Minibinder Mutations Against the Toxin RelE

The target is the addiction module toxin RelE from Sphingomonadaceae.

Target sequence: MIDIQWSAPARLDLEAIDDRFSAIDLALADRIIDRIEQAGNFLCDHPSAGPKILSGAARKWRVRGAPYLLLYRVLPDRVEILRIRHDREDWDA

Starting minibinder sequence: MPIEDMTARQLIDEAIKVFEKKSGEEVAELLKEFKPIKIEAKLSKNEPEDKKKFIKVIKKVRAL

Predicted starting complex, target first:
């Protein structure tokens, strides 16, 4: 089992997501953030699950139950979450 | 259950309930304080420190 690291940009992305959904419903926002965190934990157990998306070994992973993708990379001792993007860009694939 | 006996996750749920029952400028300011504390708690896994922060915010909101 390897550790997870949430990069500073990913933490800012989480704050923006929390703000967006908290304006609607605090419980909804909390569930969305939980789903994103749970997806990161899944990647620690399954680090190669997401397909590669860029030169430089970044990978993407769709968050189950929320409209977000994790951009991440796999390092020898951890999974690093680089960004959290809305998944609208992938609906055409 | 007294809030001092709750886990960090239970305290988040309690905070949400308390924030949903109240309104006003002071409540909104406390919510701005709470949200980053919630996110850090979910990511850092420092439960004793997280619990102290949640309890402090919940008591402030309850007093309003």
């Amino acid at each position: 089992m390897i550790d997870i690291q949430w990069s500073a940009p990913a933490r800012l992305d989480l704050e923006a997501i929390d703000d967006r959904f908290s304006a609607i419903d605090l419980a909804l926002a909390d569930r969305i953030i939980d789903r994103i965190e749970q997806a990161g934990n899944f990647l620690c157990d399954h680090p190669s699950a997401g397909p590669k998306i860029l030169s430089g070994a970044a990978r993407k992973w769709r968050v189950r139950g929320a409209p977000y993708l994790l951009l991440y990379r796999v390092l020898p001792d951890r999974v690093e979450i680089l960004r959290i993007r809305h998944d609208r860009e992938d609906w055409d694939a | 259950m007294p809030i001092e006996d709750m886990t960090a996750r239970q305290l988040i749920d309690e905070a949400i309930k308390v924030f949903e029952k109240k309104s006003g400028e002071e409540v909104a300011e406390l919510l701005k304080e709470f949200k980053p504390i919630k996110i850090e708690a979910k990511l850092s896994k420092n439960e004793p420190e997280d619990k102290k922060k949640f309890i402090k915010v919940i008591k402030k909101v309850r007093a309003l």

All structures here are computed models, and whether a mutation helps, harms or leaves binding alone was likewise judged by calculation, not by experiment.

1. Q: The starting design is the first current lead. Its Pro36, on the binder's second helix, makes no steady contact with the target. What does Pro36Leu do?

A: The mutant is a better predicted binder and becomes the current lead. Leu36 now rests against the target's Glu15. Leucine probably helps by offering a larger, more flexible greasy side chain, which can cover the carbon part of Glu15.

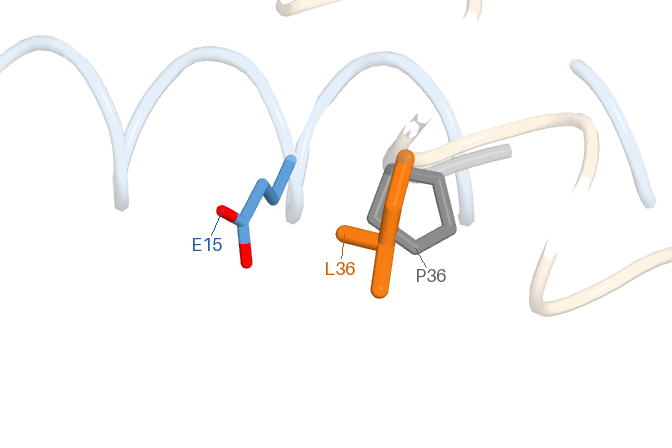
Close-up of Pro36Leu beside the target's Glu15, with the old side chain in gray, the new one in orange and the target in blue. Here and below, any dashes link polar atoms that lie close in one sampled model; the discussion ignores those that don't recur across predictions.

2. Q: Binder residue Ala28, on helix 2, has no steady contact with the target. What does Ala28Glu do?

A: The calculation sees practically no change, and the current lead stays. Glu28 makes no steady contact either, so the added negative charge probably sits too far from the target to matter.

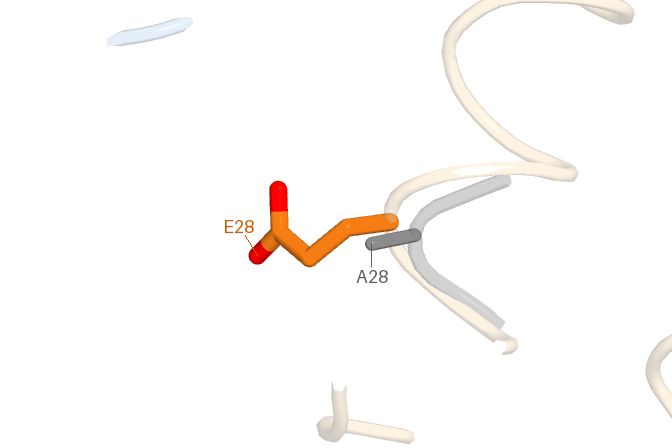
Close-up of Ala28Glu, with no target residue close enough to be drawn.

3. Q: Lys42, on binder helix 2, forms salt bridges with the target's Asp30 and Asp34 and lies against its Ile33. What does Lys42Arg do, given that it keeps the positive charge?

A: The mutant is a much poorer predicted binder, so Lys42 stays. The model offers no trustworthy placement for this mutant, so its contacts can't be read. One inference is that charge alone is not enough here, and that the bulkier arginine head fits less well than lysine.

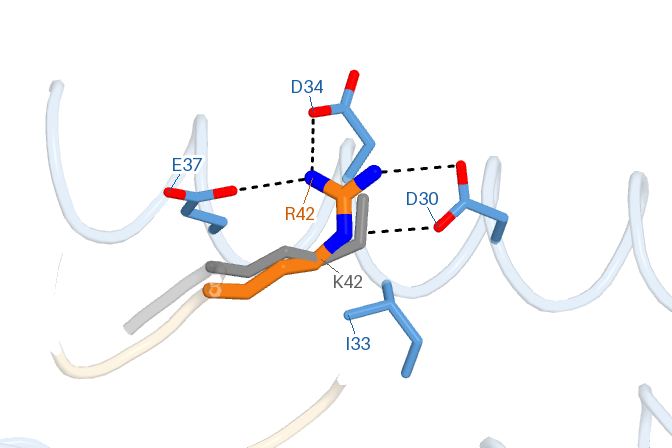
Close-up of Lys42Arg near the target's Asp30, Ile33, Asp34 and Glu37.

4. Q: Glu29, on binder helix 2, has no steady contact with the target. What does Glu29Lys do, reversing its charge?

A: It is predicted to bind about as well as the current lead, which is kept. Lys29 finds no steady partner on the target. Even a full charge reversal seems to count for little at a position this remote.

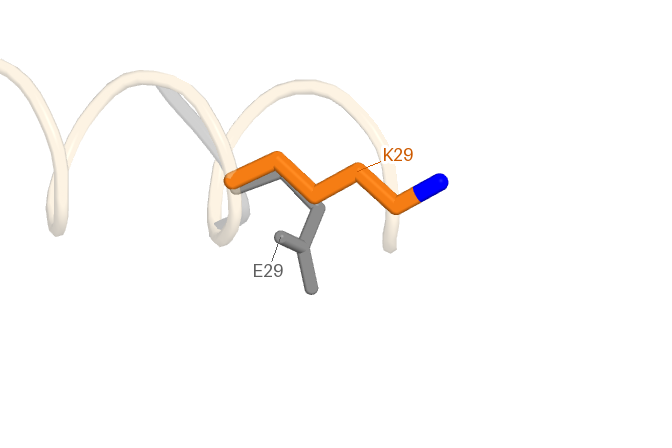
Close-up of Glu29Lys, with no target residue close enough to be drawn.

5. Q: Leu43, on binder helix 2, packs against the target's Trp6, Arg11 and Leu14. What does Leu43Gln do, swapping a greasy side chain for a polar one of similar size?

A: The mutation is strongly disfavored by the calculation, and the current lead is unchanged. Gln43 still packs on Trp6 and gains hydrogen bonds to Arg11 and Glu37, but contact with Leu14 goes, as does the salt bridge between the binder's Lys45 and Glu37. The new hydrogen bonds probably don't repay the lost greasy contact.

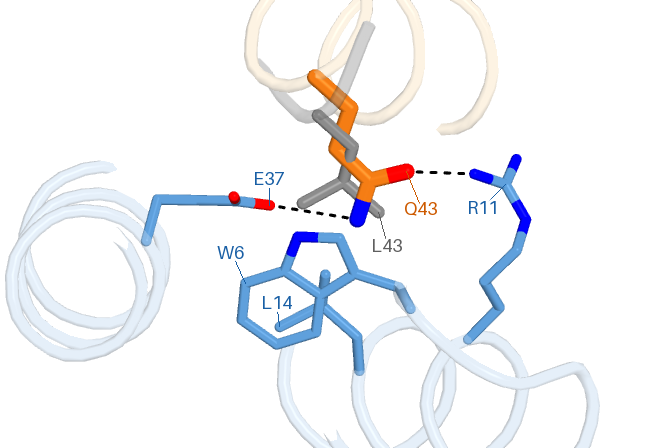
Close-up of Leu43Gln with the target's Trp6, Arg11, Leu14 and Glu37.

6. Q: Arg9, on binder helix 1, forms salt bridges with the target's Asp30 and Asp34. What does Arg9Trp do, replacing a charge with a large aromatic ring?

A: A large predicted loss follows, and Arg9 is retained. No reliable pose is available for Trp9. The likely reason is that tryptophan has no positive charge to offer the two aspartates.

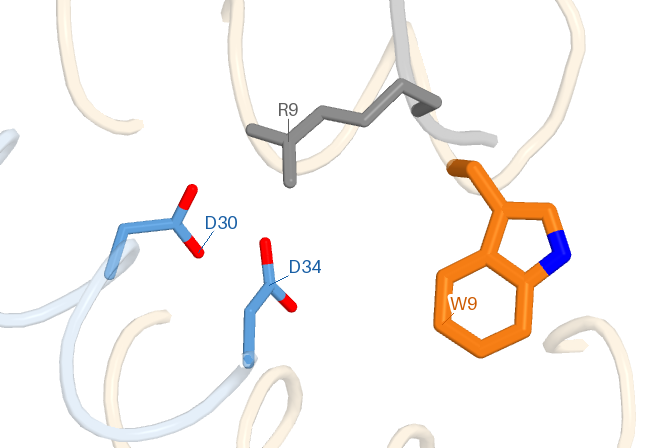
Close-up of Arg9Trp near the target's Asp30 and Asp34, with the mutant laid onto the earlier design's pose.

7. Q: Two helix 2 mutations come together: Ile39Val and Lys42Ile. Ile39 packs on the target's Leu14, Glu15 and Asp18, while Lys42 pairs with Asp30 and Asp34 and touches Ile33. What does the double mutant do?

A: It is predicted to destabilize the complex severely, so neither mutation is carried forward. Val39 keeps Leu14 and Glu15 but loses Asp18. Ile42 packs on Trp6, Leu14, Ile33 and Glu37, without either salt bridge. Losing the charge opposite two aspartates is a plausible cause, but the pair can't be separated.

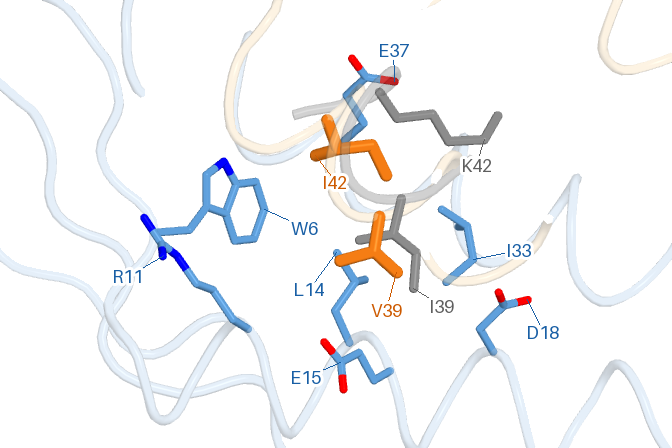
Close-up of Lys42Ile and Ile39Val with the target's Trp6, Arg11, Leu14, Glu15, Asp18, Ile33 and Glu37.

8. Q: Lys38, on binder helix 2, forms a salt bridge with the target's Asp18. What does Lys38His do?

A: The mutant is a far poorer predicted binder than the current lead, which stands. His38 turns to Asp30 instead, packing on it and hydrogen-bonding to it, and the salt bridge with Asp18 is gone. Histidine is shorter than lysine and often uncharged, so it is probably a weaker partner for this acidic surface.

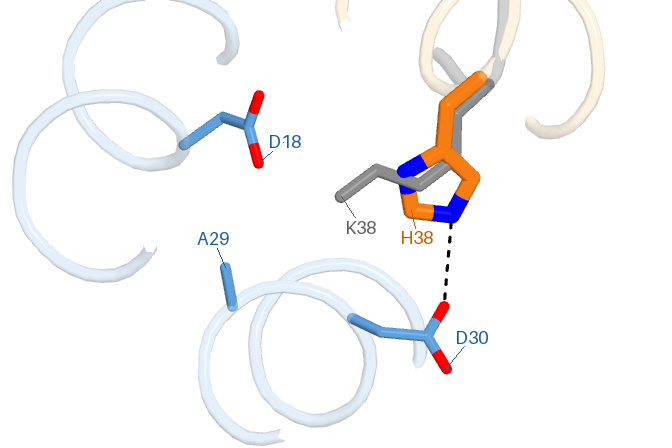
Close-up of Lys38His with the target's Asp18, Ala29 and Asp30.

9. Q: Glu20Leu on binder helix 1 is paired with Lys35Ala on helix 2. Glu20 lies near the target's Asp25, a like charge, and Lys35 forms a salt bridge with Asp19. What does this double mutant do?

A: The calculation disfavors it heavily, and both original residues stay. There is no dependable pose to show new contacts. Alanine can't replace lysine's charge opposite Asp19, which may explain the loss, but the share due to each mutation is unknown.

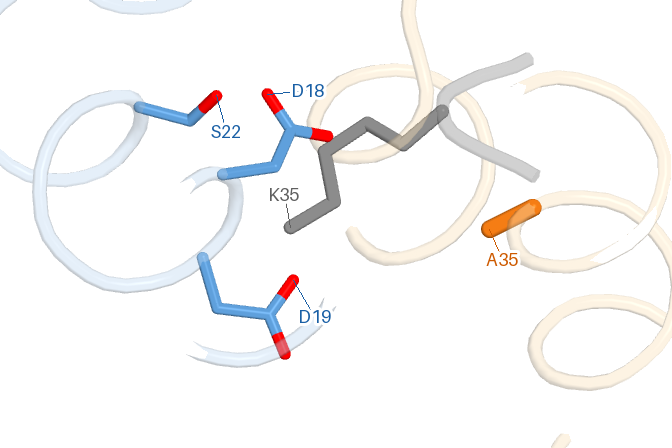
Close-up of Lys35Ala near the target's Asp18, Asp19 and Ser22.

10. Q: Ile12Thr on binder helix 1 is combined with Leu36Met on helix 2. Ile12 only grazes the target's Asp30, while Leu36 packs on Glu15. What does the combination do?

A: It brings a large predicted loss, so the current lead keeps Ile12 and Leu36. Thr12 still only grazes Asp30, and Met36 has no steady contact with the target. The lost packing on Glu15 may contribute, but it looks small beside the size of the drop, and neither mutation can be blamed alone.

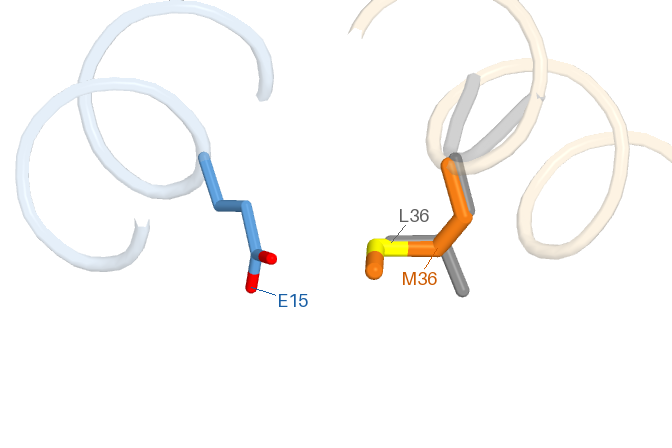
Close-up of Leu36Met near the target's Glu15.

11. Q: Leu31Lys on binder helix 2 is joined by Lys45Arg in the loop that follows. Leu31 packs on the target's Leu26, and Lys45 forms a salt bridge with Glu37. What does the pair do?

A: The mutant is predicted to bind far worse, and the current lead is kept. Lys31 still lies against Leu26, as the binder's Phe19 now does too. Arg45 loses Glu37 and makes only slight contact with Met1, Ile4 and Asn41. A charge beside greasy Leu26 and the lost salt bridge are both possible causes, not separable here.

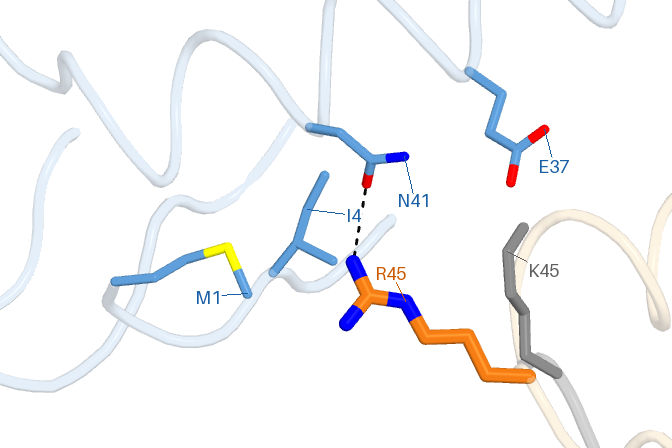
Close-up of Lys45Arg with the target's Met1, Ile4, Glu37 and Asn41.

12. Q: Leu43 still packs on the target's Trp6, Arg11 and Leu14. What does Leu43Lys do, placing a positive charge there?

A: It is predicted to destabilize the complex by a wide margin, and Leu43 remains. The mutant has no pose firm enough to describe. Lysine would bring its charge close to Arg11, also positive, and give up leucine's greasy character, so a penalty makes sense.

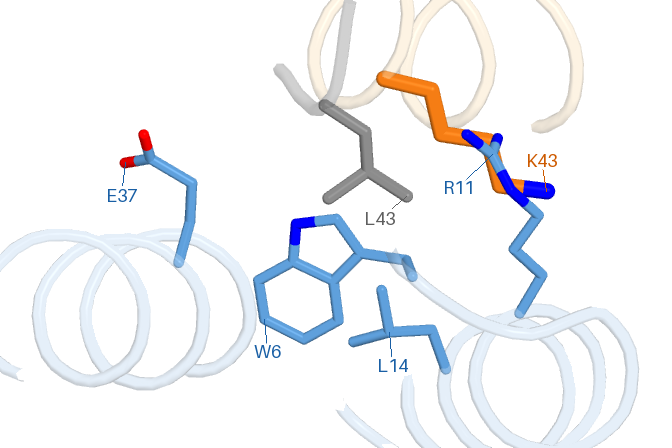
Close-up of Leu43Lys near the target's Trp6, Arg11, Leu14 and Glu37, with the mutant laid onto the earlier design's pose.

13. Q: Lys45, in the binder's loop after helix 2, forms a salt bridge with the target's Glu37. What does Lys45Leu do on its own?

A: The calculation again reports a large loss, and the current lead holds. Leu45 just brushes Arg11, and the binder's Ile16 loses its packing on Ala27. Leucine can't pair with Glu37, which is the simplest explanation.

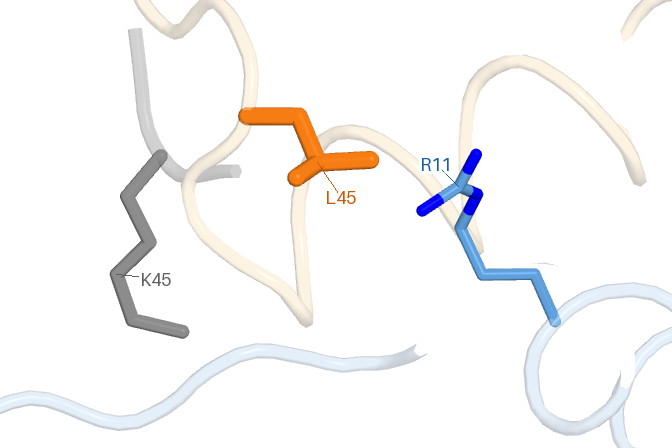
Close-up of Lys45Leu near the target's Arg11, with the old binder laid onto the new pose.

14. Q: Glu20Asn on binder helix 1 is combined with Ile55Arg on helix 3. Glu20 sits near the target's Asp25, a like charge, while Ile55 has no steady contact with the target. What does this pair do?

A: The double mutant is favored by the calculation and becomes the current lead, carrying both mutations forward. Asn20 lightly touches Leu26, and Arg55 makes no steady contact. Removing a negative charge near Asp25 may help, but the gain belongs to the pair, and Arg55's part is unresolved.

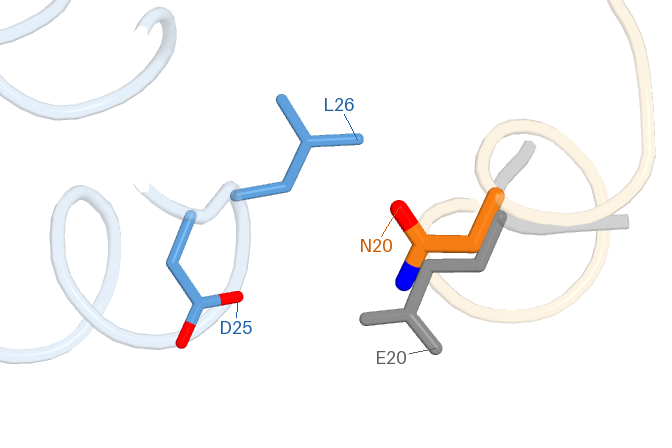
Close-up of Glu20Asn with the target's Asp25 and Leu26.

15. Q: Ile39, on binder helix 2, packs on the target's Leu14, Glu15 and Asp18. What does Ile39Lys do, given the acids nearby?

A: It is a much poorer predicted binder, so Ile39 stays. Lys39 forms a salt bridge with Glu15 and still packs on Leu14, but it lies close to the like-charged Arg11. The binder's Lys38 gains a salt bridge with Asp30, while Leu36 loses its packing on Glu15. The new charge pairs probably don't make up for the lost greasy contact and the repulsion from Arg11.

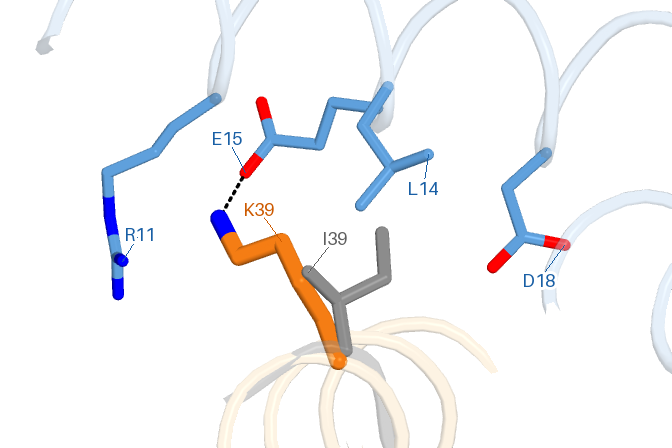
Close-up of Ile39Lys with the target's Arg11, Leu14, Glu15 and Asp18.

16. Q: Lys21Glu on binder helix 1 is tried with Ala28Glu on helix 2. Neither original residue has a steady contact with the target. What does the pair do?

A: Predicted binding is essentially level with the current lead, which is not replaced. Neither new glutamate reaches the target steadily, which fits the flat result.

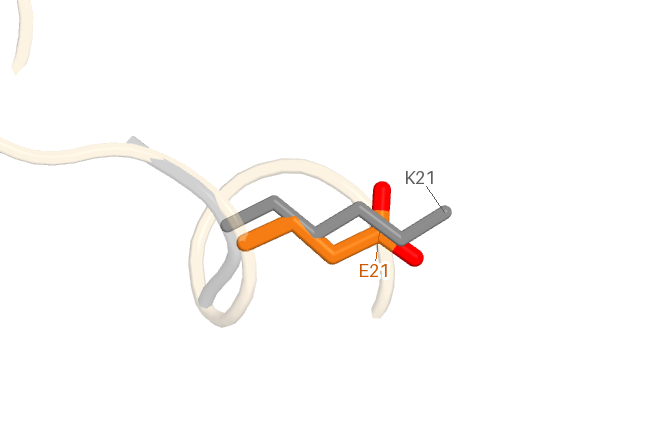
Close-up of Lys21Glu, with no target residue close enough to be drawn.

17. Q: Val27, near the start of binder helix 2, has no steady contact with the target. What does Val27Ala do?

A: The prediction barely moves, and the current lead stays. Ala27 has no steady contact either, so trimming the side chain here appears to cost the interface nothing.

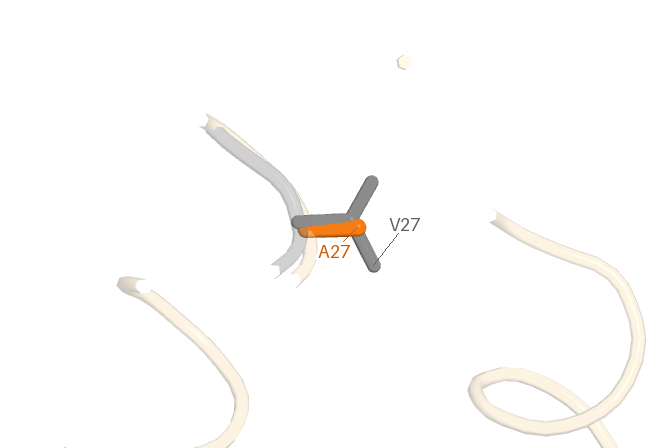
Close-up of Val27Ala, with no target residue close enough to be drawn.

The best design overall is therefore the start plus Pro36Leu, Glu20Asn and Ile55Arg, and it is predicted to bind better than the start.

Final minibinder sequence: MPIEDMTARQLIDEAIKVFNKKSGEEVAELLKEFKLIKIEAKLSKNEPEDKKKFRKVIKKVRAL

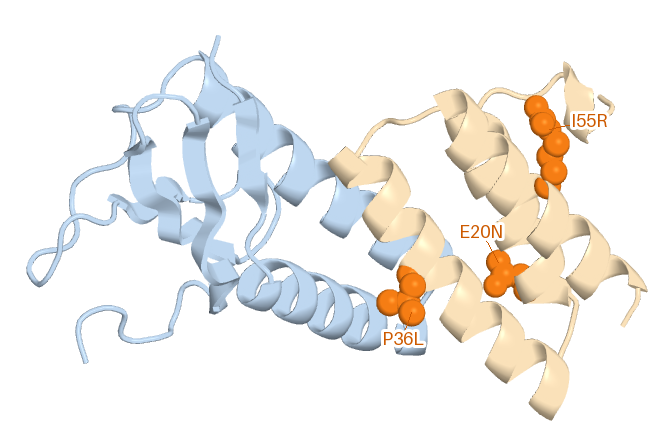
The whole final complex, with the target in pale blue, the binder in pale orange and the side chains that differ from the start as orange spheres.

What does this target want from a binder? The predictions favor positive side chains facing its acidic helices. Arg9 and Lys42 meet Asp30 and Asp34, Lys38 meets Asp18, and Lys45 meets Glu37. The exact residue can matter as well as the charge: Lys42 does not tolerate arginine in the calculation. Lys35, opposite Asp19, probably belongs to this group, but it was changed only alongside Glu20.

Between these charges, the predictions favor greasy side chains. Leu43 should stay greasy against Trp6, Arg11 and Leu14, since both glutamine and lysine fare badly. Ile39 should not become lysine, while valine there was tested only together with a change at Lys42. Leucine is favored over proline at position 36, and Leu31 on Leu26 is best left alone, though its one test was shared with Lys45Arg.

What should be avoided is losing a positive charge that faces an acid, or putting a polar or charged group into the greasy patch near Arg11 and Leu14. Asparagine in place of Glu20, near Asp25, looks favorable, but only as part of a pair with Ile55Arg. Positions 27, 28 and 29 make no steady contact, and the changes tried there leave predicted binding about level.